Reading a minibinder interface through its mutations

The target is the replicative helicase inhibitor G39P N-terminal domain-containing protein from Pseudomonadota.

Target sequence: MTPGQKISNSDRKSFIKAIDDLFLKLELSYHYQFYKVFGTDHRLTEAKKLWAESLKKYPTESINAAVETVIQSNDYLPTLTEILKACSGSMGEINIPSPQEAFIEAQKSSAPRQEFSWTHPIIYWTGKEIGWDLINSPNNTNTFQAFSKTYMRLAKEIRAGKKFDLAPTETSDAIEPIDVELLERLRKKHGL

Starting binder sequence: SEEELEEELKERMMIAQERYRRARERGEPEEVVDRLYSIYLNAMEAYLFPGSGEAAEEAREEAQ

Co-folded model of the target and the binder:
Amino acid sequence: MTPGQKISNSDRKSFIKAIDDLFLKLELSYHYQFYKVFGTDHRLTEAKKLWAESLKKYPTESINAAVETVIQSNDYLPTLTEILKACSGSMGEINIPSPQEAFIEAQKSSAPRQEFSWTHPIIYWTGKEIGWDLINSPNNTNTFQAFSKTYMRLAKEIRAGKKFDLAPTETSDAIEPIDVELLERLRKKHGL
Amino acid sequence: SEEELEEELKERMMIAQERYRRARERGEPEEVVDRLYSIYLNAMEAYLFPGSGEAAEEAREEAQ
Repeated sequence: MTPGQKISNSDRKSFIKAIDDLFLKLELSYHYQFYKVFGTDHRLTEAKKLWAESLKKYPTESINAAVETVIQSNDYLPTLTEILKACSGSMGEINIPSPQEAFIEAQKSSAPRQEFSWTHPIIYWTGKEIGWDLINSPNNTNTFQAFSKTYMRLAKEIRAGKKFDLAPTETSDAIEPIDVELLERLRKKHGL
Repeated sequence: SEEELEEELKERMMIAQERYRRARERGEPEEVVDRLYSIYLNAMEAYLFPGSGEAAEEAREEAQ
């Protein structure tokens, strides 16, 4: 099932049941904590609407898996954000390229890498961690394996809810003092 | 108004949920409990996806 934009009638009913099941599982698992937060029918009903609005972009299977994972690891009633992070972890790799496709994309990229049209930001961060020189080396058979291991680790972090954004260029060697000093040497050579 | 419709749909969901919960707690026949659960899920669907289902249409009429 494709997450998100359009929900068929049968998919909608499955989603409604998954939301109801989620709140039942939280109630049965967290007891007085659940009632402290969702203790009135009014508040619980509004929470179901709010949570559903955020969760409707995930397939029912991902929602169910996320709830089970969080309940098994959390001593305290989870926040909506914790459930959303777990949902991302259970389906995030569906929407990212395979490690091989990501590696090929990284090999095709050129500086400045922050401006390259990445299919997903983790391809950029994987390449930065491995090293662009190694990725483009014609004679490094272990580079793909290292790239894939790092890529899969970052994919796991996305499934756990971490966000990756492209950062602006953090260093500019072109404007370092060395560049200024070089220019001054060239000026002196040419008789100033 | 949309606020009045939303409030009516919310109230219908709360009532349906309570009826289902009470029937389950009393140990009413499985057929009755399943019917009340279906009614509750339909009311929830109407509240979460406005403009769908028979429950949403009935709420619009009563909100007038």

All structures and binding outcomes described here come from computation, not from measurement.

Q: With the starting binder as the baseline, what does Tyr47→Arg/Phe49→Ile do?

A: Predicted binding is sharply reduced. In the baseline, Tyr47 on the binder's second helix rests against target Thr45 and Lys49, while Phe49, in the following loop, covers target Arg12, Phe15 and Ile16. The variant cannot be placed reliably, so we can only infer that arginine is unwelcome beside target Lys49, or that isoleucine covers too little surface.

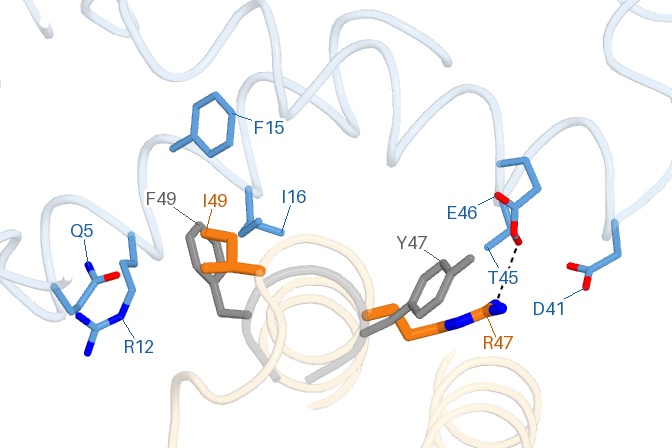
Tyr47→Arg/Phe49→Ile, with old side chains in gray, new ones in orange and target residues, including Arg12, Phe15, Ile16 and Thr45, in blue. In every panel, a dashed line is a polar contact in that particular model; a bond that most other predictions lack is treated as absent in the text.

Q: How does Tyr37→Leu/Leu48→Arg, on the second helix, fare?

A: It ranks far worse, with no dependable binding geometry. Leucine cannot make the hydrogen bond from binder Tyr37 to target Asp20. Binder Leu48 lies against target Ile16, Lys49 and Ala52, a partly greasy, partly positive patch that probably suits arginine poorly.

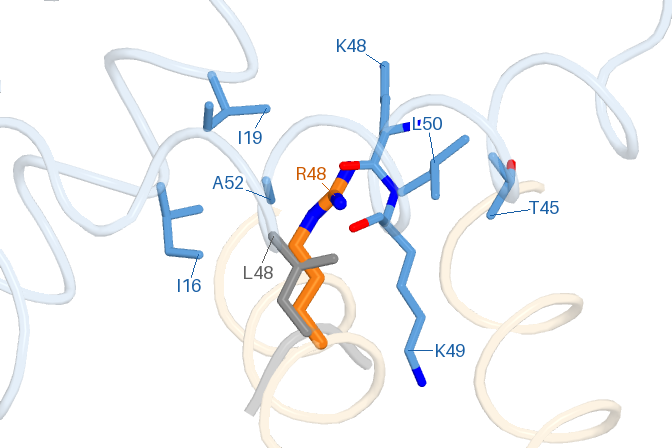
Leu48→Arg, overlaid on the baseline pose, near target Ile16, Lys49 and Ala52.

Q: What about Lys10→Asn/Phe49→Trp?

A: This variant scores below the baseline. On the binder's first helix, Lys10 forms a salt bridge with target Glu46 and a hydrogen bond with target His42; asparagine instead bonds to target Lys49. Binder Trp49 keeps the phenylalanine's partners and adds target Lys56. Lost charge pairing may outweigh that gain, since binder Glu6 also loses its bridge to target Lys49.

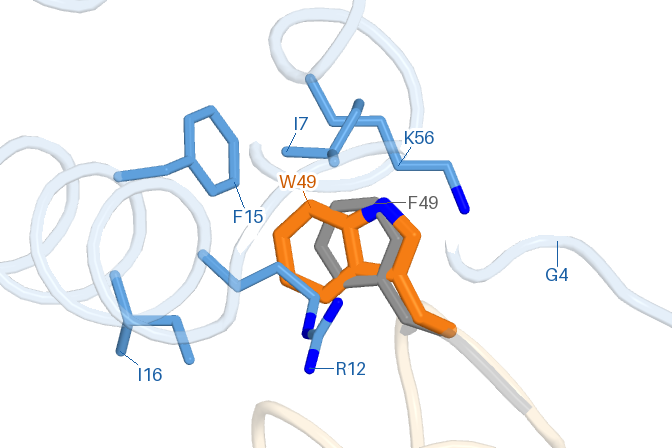
Phe49→Trp near target Arg12, Phe15, Ile16 and Lys56, with the old binder overlaid on the new pose.

Q: What follows from Tyr40→Trp/Tyr47→Glu?

A: The modelled interface deteriorates. Binder Tyr40, on the second helix, hydrogen-bonds to target Asp20 and Lys48, whereas tryptophan only leans on target Ile16 and Asp20. Binder Glu47 exchanges ring packing for a salt bridge with target Lys49, which apparently does not repay what the tyrosines supply.

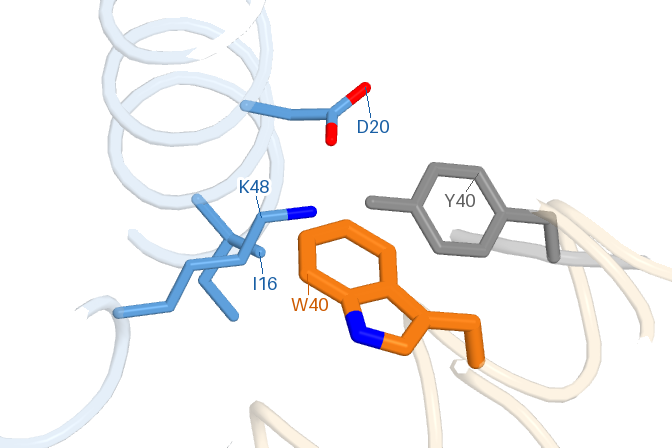
Tyr40→Trp beside target Ile16, Asp20 and Lys48.

Q: How does Lys10→Glu/Tyr47→Trp compare?

A: It ranks worse. Binder Trp47 still touches target Thr45 and Lys49, but binder Glu10 puts a negative charge beside target Glu46, where there was a salt bridge. Repulsion is a plausible cause, though the larger ring may also contribute.

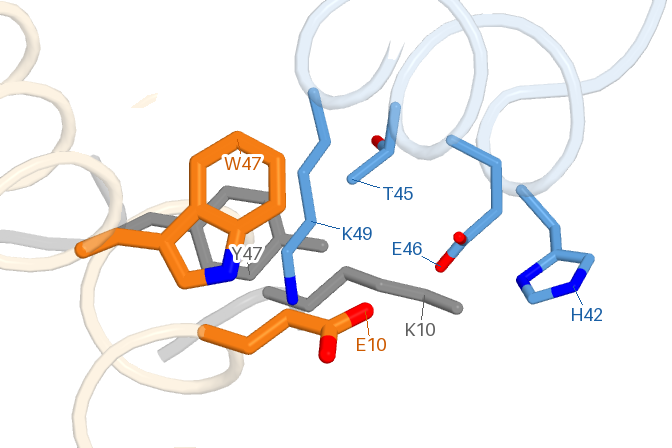
Lys10→Glu/Tyr47→Trp with target His42, Thr45, Glu46 and Lys49.

Q: What is the effect of Met14→Tyr/Glu45→Trp?

A: The pair is expected to hurt badly. Binder Met14, on the first helix, lies across target Asp41, His42 and Thr45. Binder Glu45, on the second, pairs with the positive charges of target Arg12 and Lys13. No trustworthy complex emerges, perhaps because the rings crowd these sites or because the charge pairing is gone.

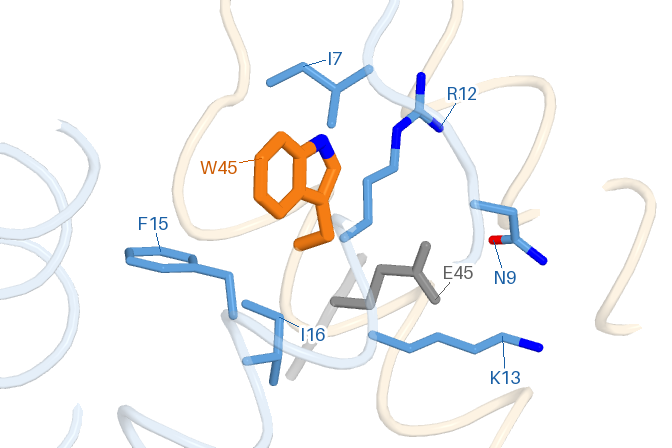
Glu45→Trp near target Arg12, Lys13 and Ile16.

Q: Where does Glu25→Arg/Met44→Phe land?

A: It scores above the baseline, and both mutations are carried forward. On the binder's second helix, Phe44 keeps methionine's contacts with target Ile16, Ile19 and Lys48, though not Asp20, and its rigid ring may fill this largely hydrophobic site better. Binder position 25, on the first helix, has no lasting target contact before or after, but nearby binder Arg21 gains a salt bridge to target Glu27. Either mutation could be responsible.

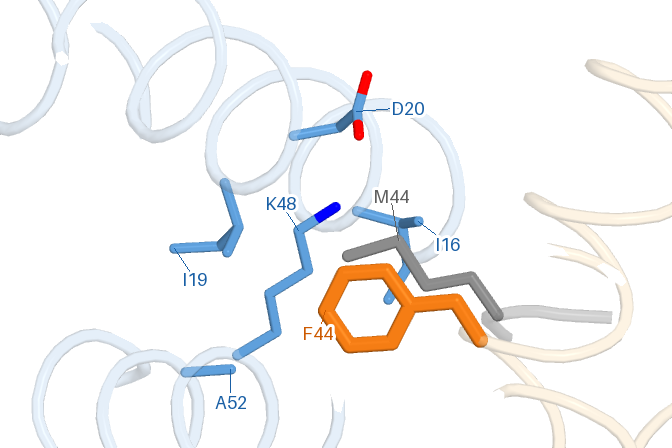
Met44→Phe among target Ile16, Ile19, Asp20 and Lys48.

Q: From this new baseline, what does Phe44→His/Glu45→Trp do?

A: Predicted binding falls steeply, and the binder's placement becomes uncertain. Histidine offers a smaller, more polar ring to target Ile16 and Ile19, while tryptophan again removes the acid facing target Arg12 and Lys13. Both are plausible liabilities.

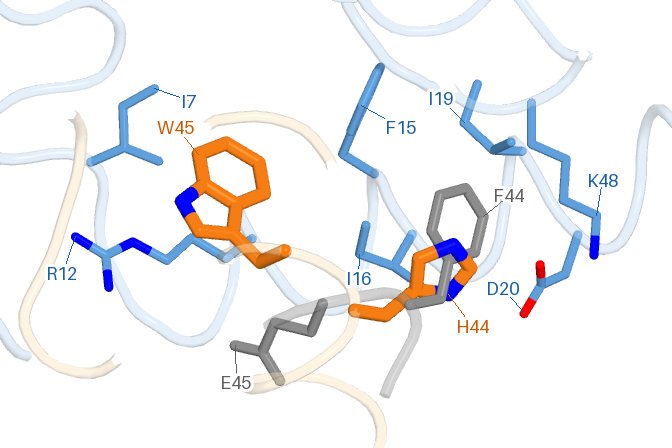
Phe44→His/Glu45→Trp with target Arg12, Ile16, Ile19 and Lys48.

Q: And Met14→Tyr/Phe44→His?

A: This ranks far worse, with no reliable pose to inspect. Binder Glu45 is intact here, so a large drop can occur without losing that acid. Extra bulk near target His42 or polarity against the target isoleucines could explain it.

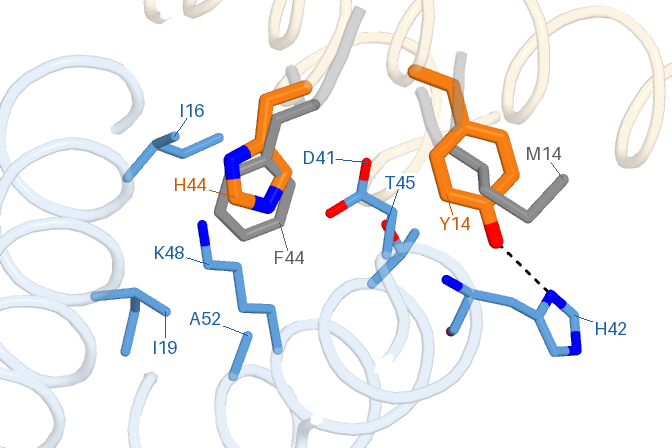
Met14→Tyr/Phe44→His with target Ile16, Ile19, Asp41, His42 and Thr45.

Q: What happens with Arg24→Leu/Glu45→Lys?

A: The variant scores far below the baseline. Binder Arg24, on the first helix, forms a salt bridge with target Glu27, and leucine finds no stable partner there. Binder Lys45 still touches target Ile16 but cannot pair with target Arg12 and Lys13. The result suggests that complementary charge matters at one or both sites.

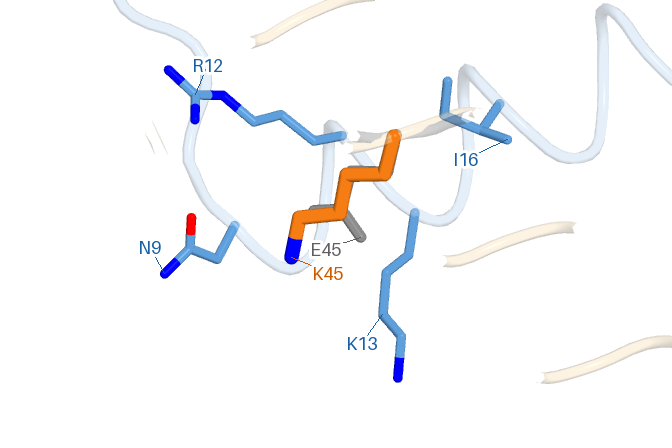
Glu45→Lys beside target Asn9, Arg12, Lys13 and Ile16.

Q: How does Arg24→Lys/Tyr40→Trp turn out?

A: Predicted binding is greatly reduced, although each mutation stays within its chemical family. The new contacts are too uncertain to read. Lysine may engage target Glu27 less well than arginine, and tryptophan lacks the hydroxyl suited to target Asp20 and Lys48.

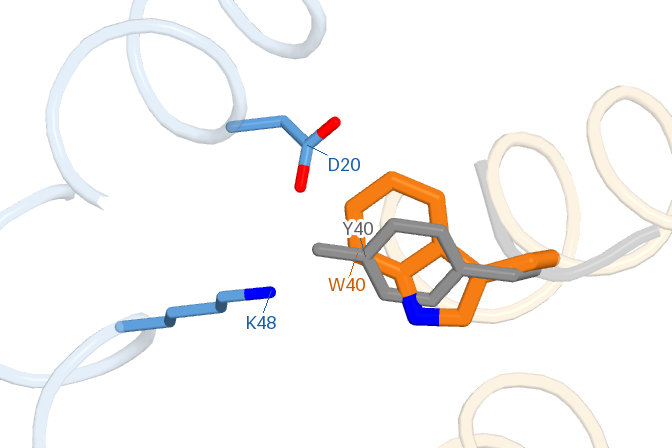
Tyr40→Trp next to target Asp20 and Lys48.

Q: What comes of Arg21→Phe/Leu41→Ser?

A: These mutations are expected to hurt. On the binder's first helix, Phe21 still lies against target Leu44, but the salt bridges from binder positions 21 and 24 to target Glu27 disappear. On the second helix, binder Leu41 rests on target Asp20, whereas the small serine only grazes target Lys13 and Ile16. Lost charge and lost packing may both count.

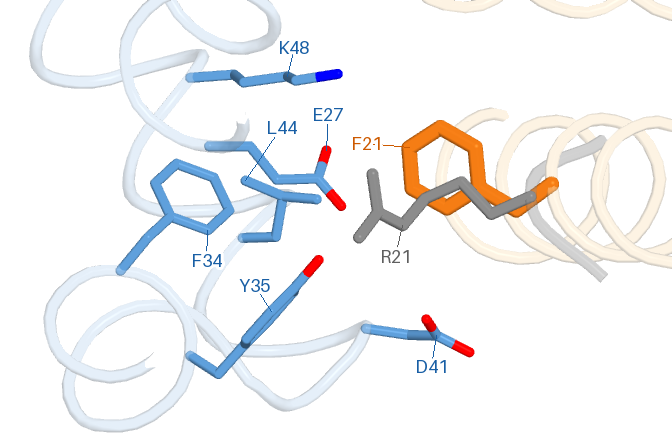
Arg21→Phe near target Glu27, Tyr35 and Leu44.

Q: What if the pairing is Met13→Asn/Arg21→Phe?

A: It ranks worse than the baseline. Binder Phe21 again keeps target Leu44 and gives up target Glu27. Binder Met13, on the first helix, reaches target Thr45 and Lys48, while the shorter asparagine hardly brushes that threonine. Arginine probably suits position 21 because it offers both a stem for packing and a charged tip.

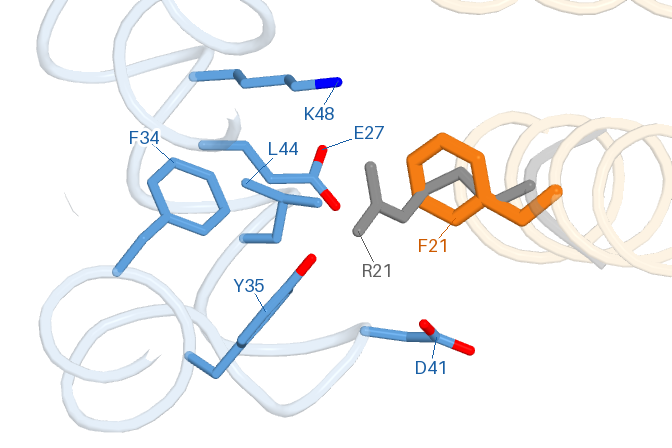
Arg21→Phe with target Glu27, Asp41, Leu44 and Lys48.

Q: How does the design respond to Gln17→Arg/Glu45→Asp?

A: The modelled interface deteriorates markedly. Binder Gln17, on the first helix, hydrogen-bonds to target Thr45, Lys48 and the backbone of Asp41. Arginine trades these for a salt bridge with target Asp41 and brings positive charge close to target Lys48. Binder Asp45 holds target Arg12 but loses Lys13, suggesting that length matters as well as charge.

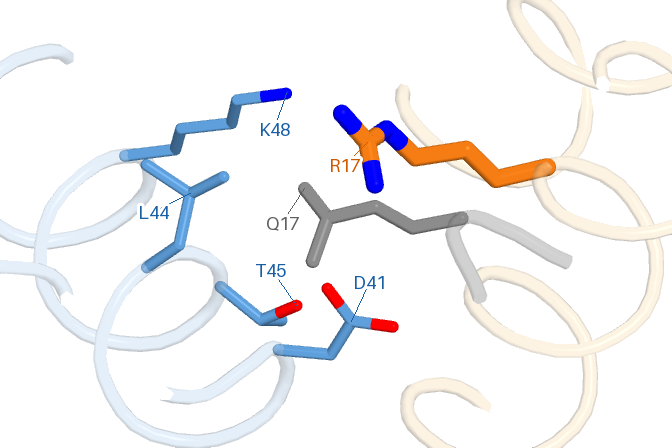
Gln17→Arg among target Asp41, Leu44, Thr45 and Lys48.

Q: What does Glu18→Ser/Leu48→Val do?

A: Predicted binding is improved, and this variant becomes the baseline. Binder Glu18, on the first helix, sits near the like-charged target Asp41; serine replaces that probable repulsion with a hydrogen bond. Binder Val48 touches less of the target than leucine but keeps target Ile16 and Ala52, with a backbone hydrogen bond to target Lys56. Ser52 in the binder's loop also gains a hydrogen bond to target Arg12. Relief of repulsion is an appealing explanation, but neither mutation is tested alone.

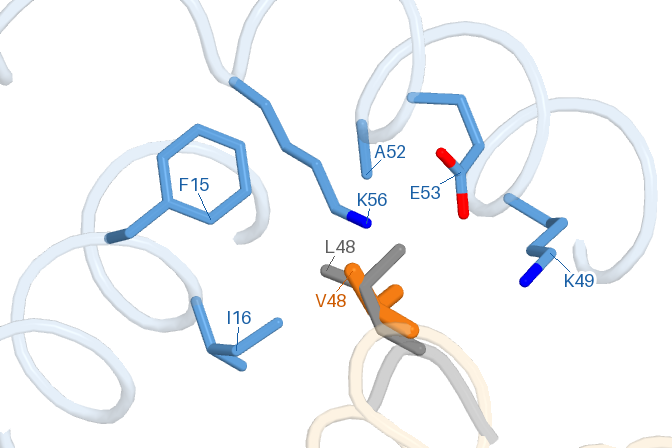
Leu48→Val near target Ile16, Ala52 and Lys56.

Q: Building on that, how does Met13→Tyr/Leu41→Asp fare?

A: It scores far below the baseline. Binder Tyr13 retains target Thr45 and Lys48, but neighbouring binder Met14 loses its packing, possibly displaced by the ring. Binder Asp41 places an acid beside target Asp20, where leucine made contact without charge, and the two probably repel.

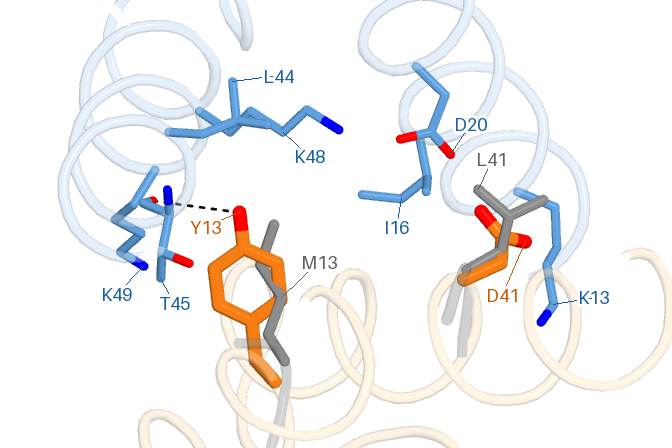
Met13→Tyr/Leu41→Asp with target Asp20, Thr45 and Lys48.

Q: What about Glu8→Leu/Gly53→Glu?

A: Predicted binding is essentially unchanged, and the baseline stays. Neither binder position 8, on the first helix, nor 53, in the loop, engages the target consistently before or after. The hydrogen bond from binder Ser52 to target Arg12 is lost, which suggests it contributes little.

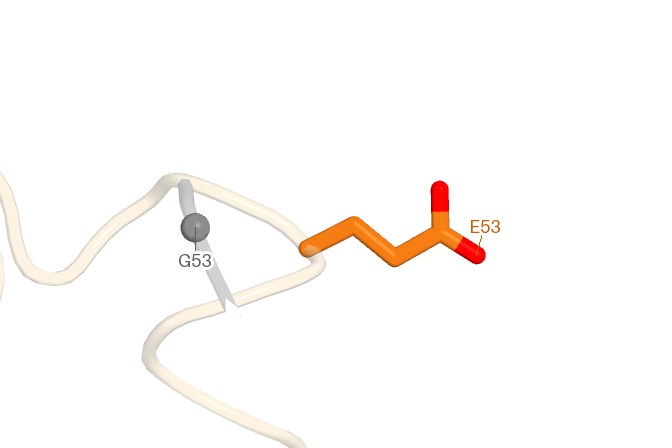
Gly53→Glu, with the old binder overlaid on the new pose and no target residue near enough to draw.

The best design overall carries Glu18→Ser/Glu25→Arg/Met44→Phe/Leu48→Val. It ranks far better than the starting binder, and its interface is predicted with confidence.

Final binder sequence: SEEELEEELKERMMIAQSRYRRARRRGEPEEVVDRLYSIYLNAFEAYVFPGSGEAAEEAREEAQ

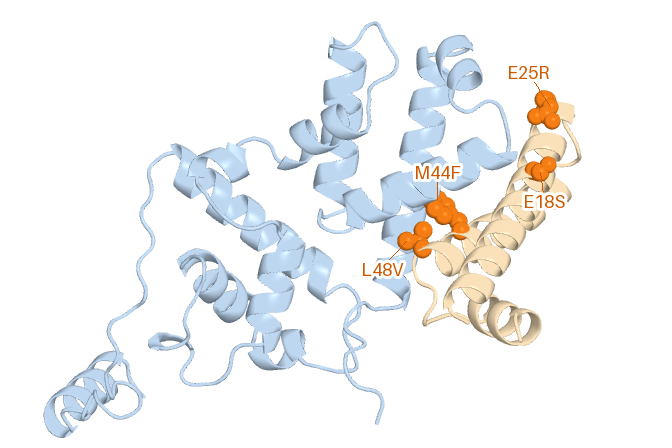
The whole final complex, with the target in pale blue, the binder in pale orange and side chains that differ from the start as orange spheres.

Because the mutations come in pairs, the preferences of individual positions are inferences. The predictions favor a hydrophobic centre on the binder's second helix and adjoining loop: Phe44 against target Ile16 and Ile19, a compact Val48 by target Ala52, and Phe49 over target Phe15. Beside these, they favor binder Tyr47 against target Thr45 and Lys49, and an uncharged Leu41 against target Asp20. On the binder's first helix, flexible Met13 and Met14 suit the surface around target Thr45.

Around that centre, the predictions favor polar side chains matched in charge and reach. Binder Lys10 meets target Glu46, binder Arg21 and Arg24 meet target Glu27, and binder Glu45 spans target Arg12 and Lys13. Neutral hydrogen-bonding groups complete the fit: binder Tyr37 and Tyr40 at target Asp20, binder Gln17 at target Thr45 and Lys48, and binder Ser18 at target Asp41.

On the binder, the predictions argue against like charges facing the target, histidine at 44, arginine at 48, short polar side chains at 13 and 41, and bulky substitutes such as tyrosine at 13 or 14 and tryptophan at 40 or 45.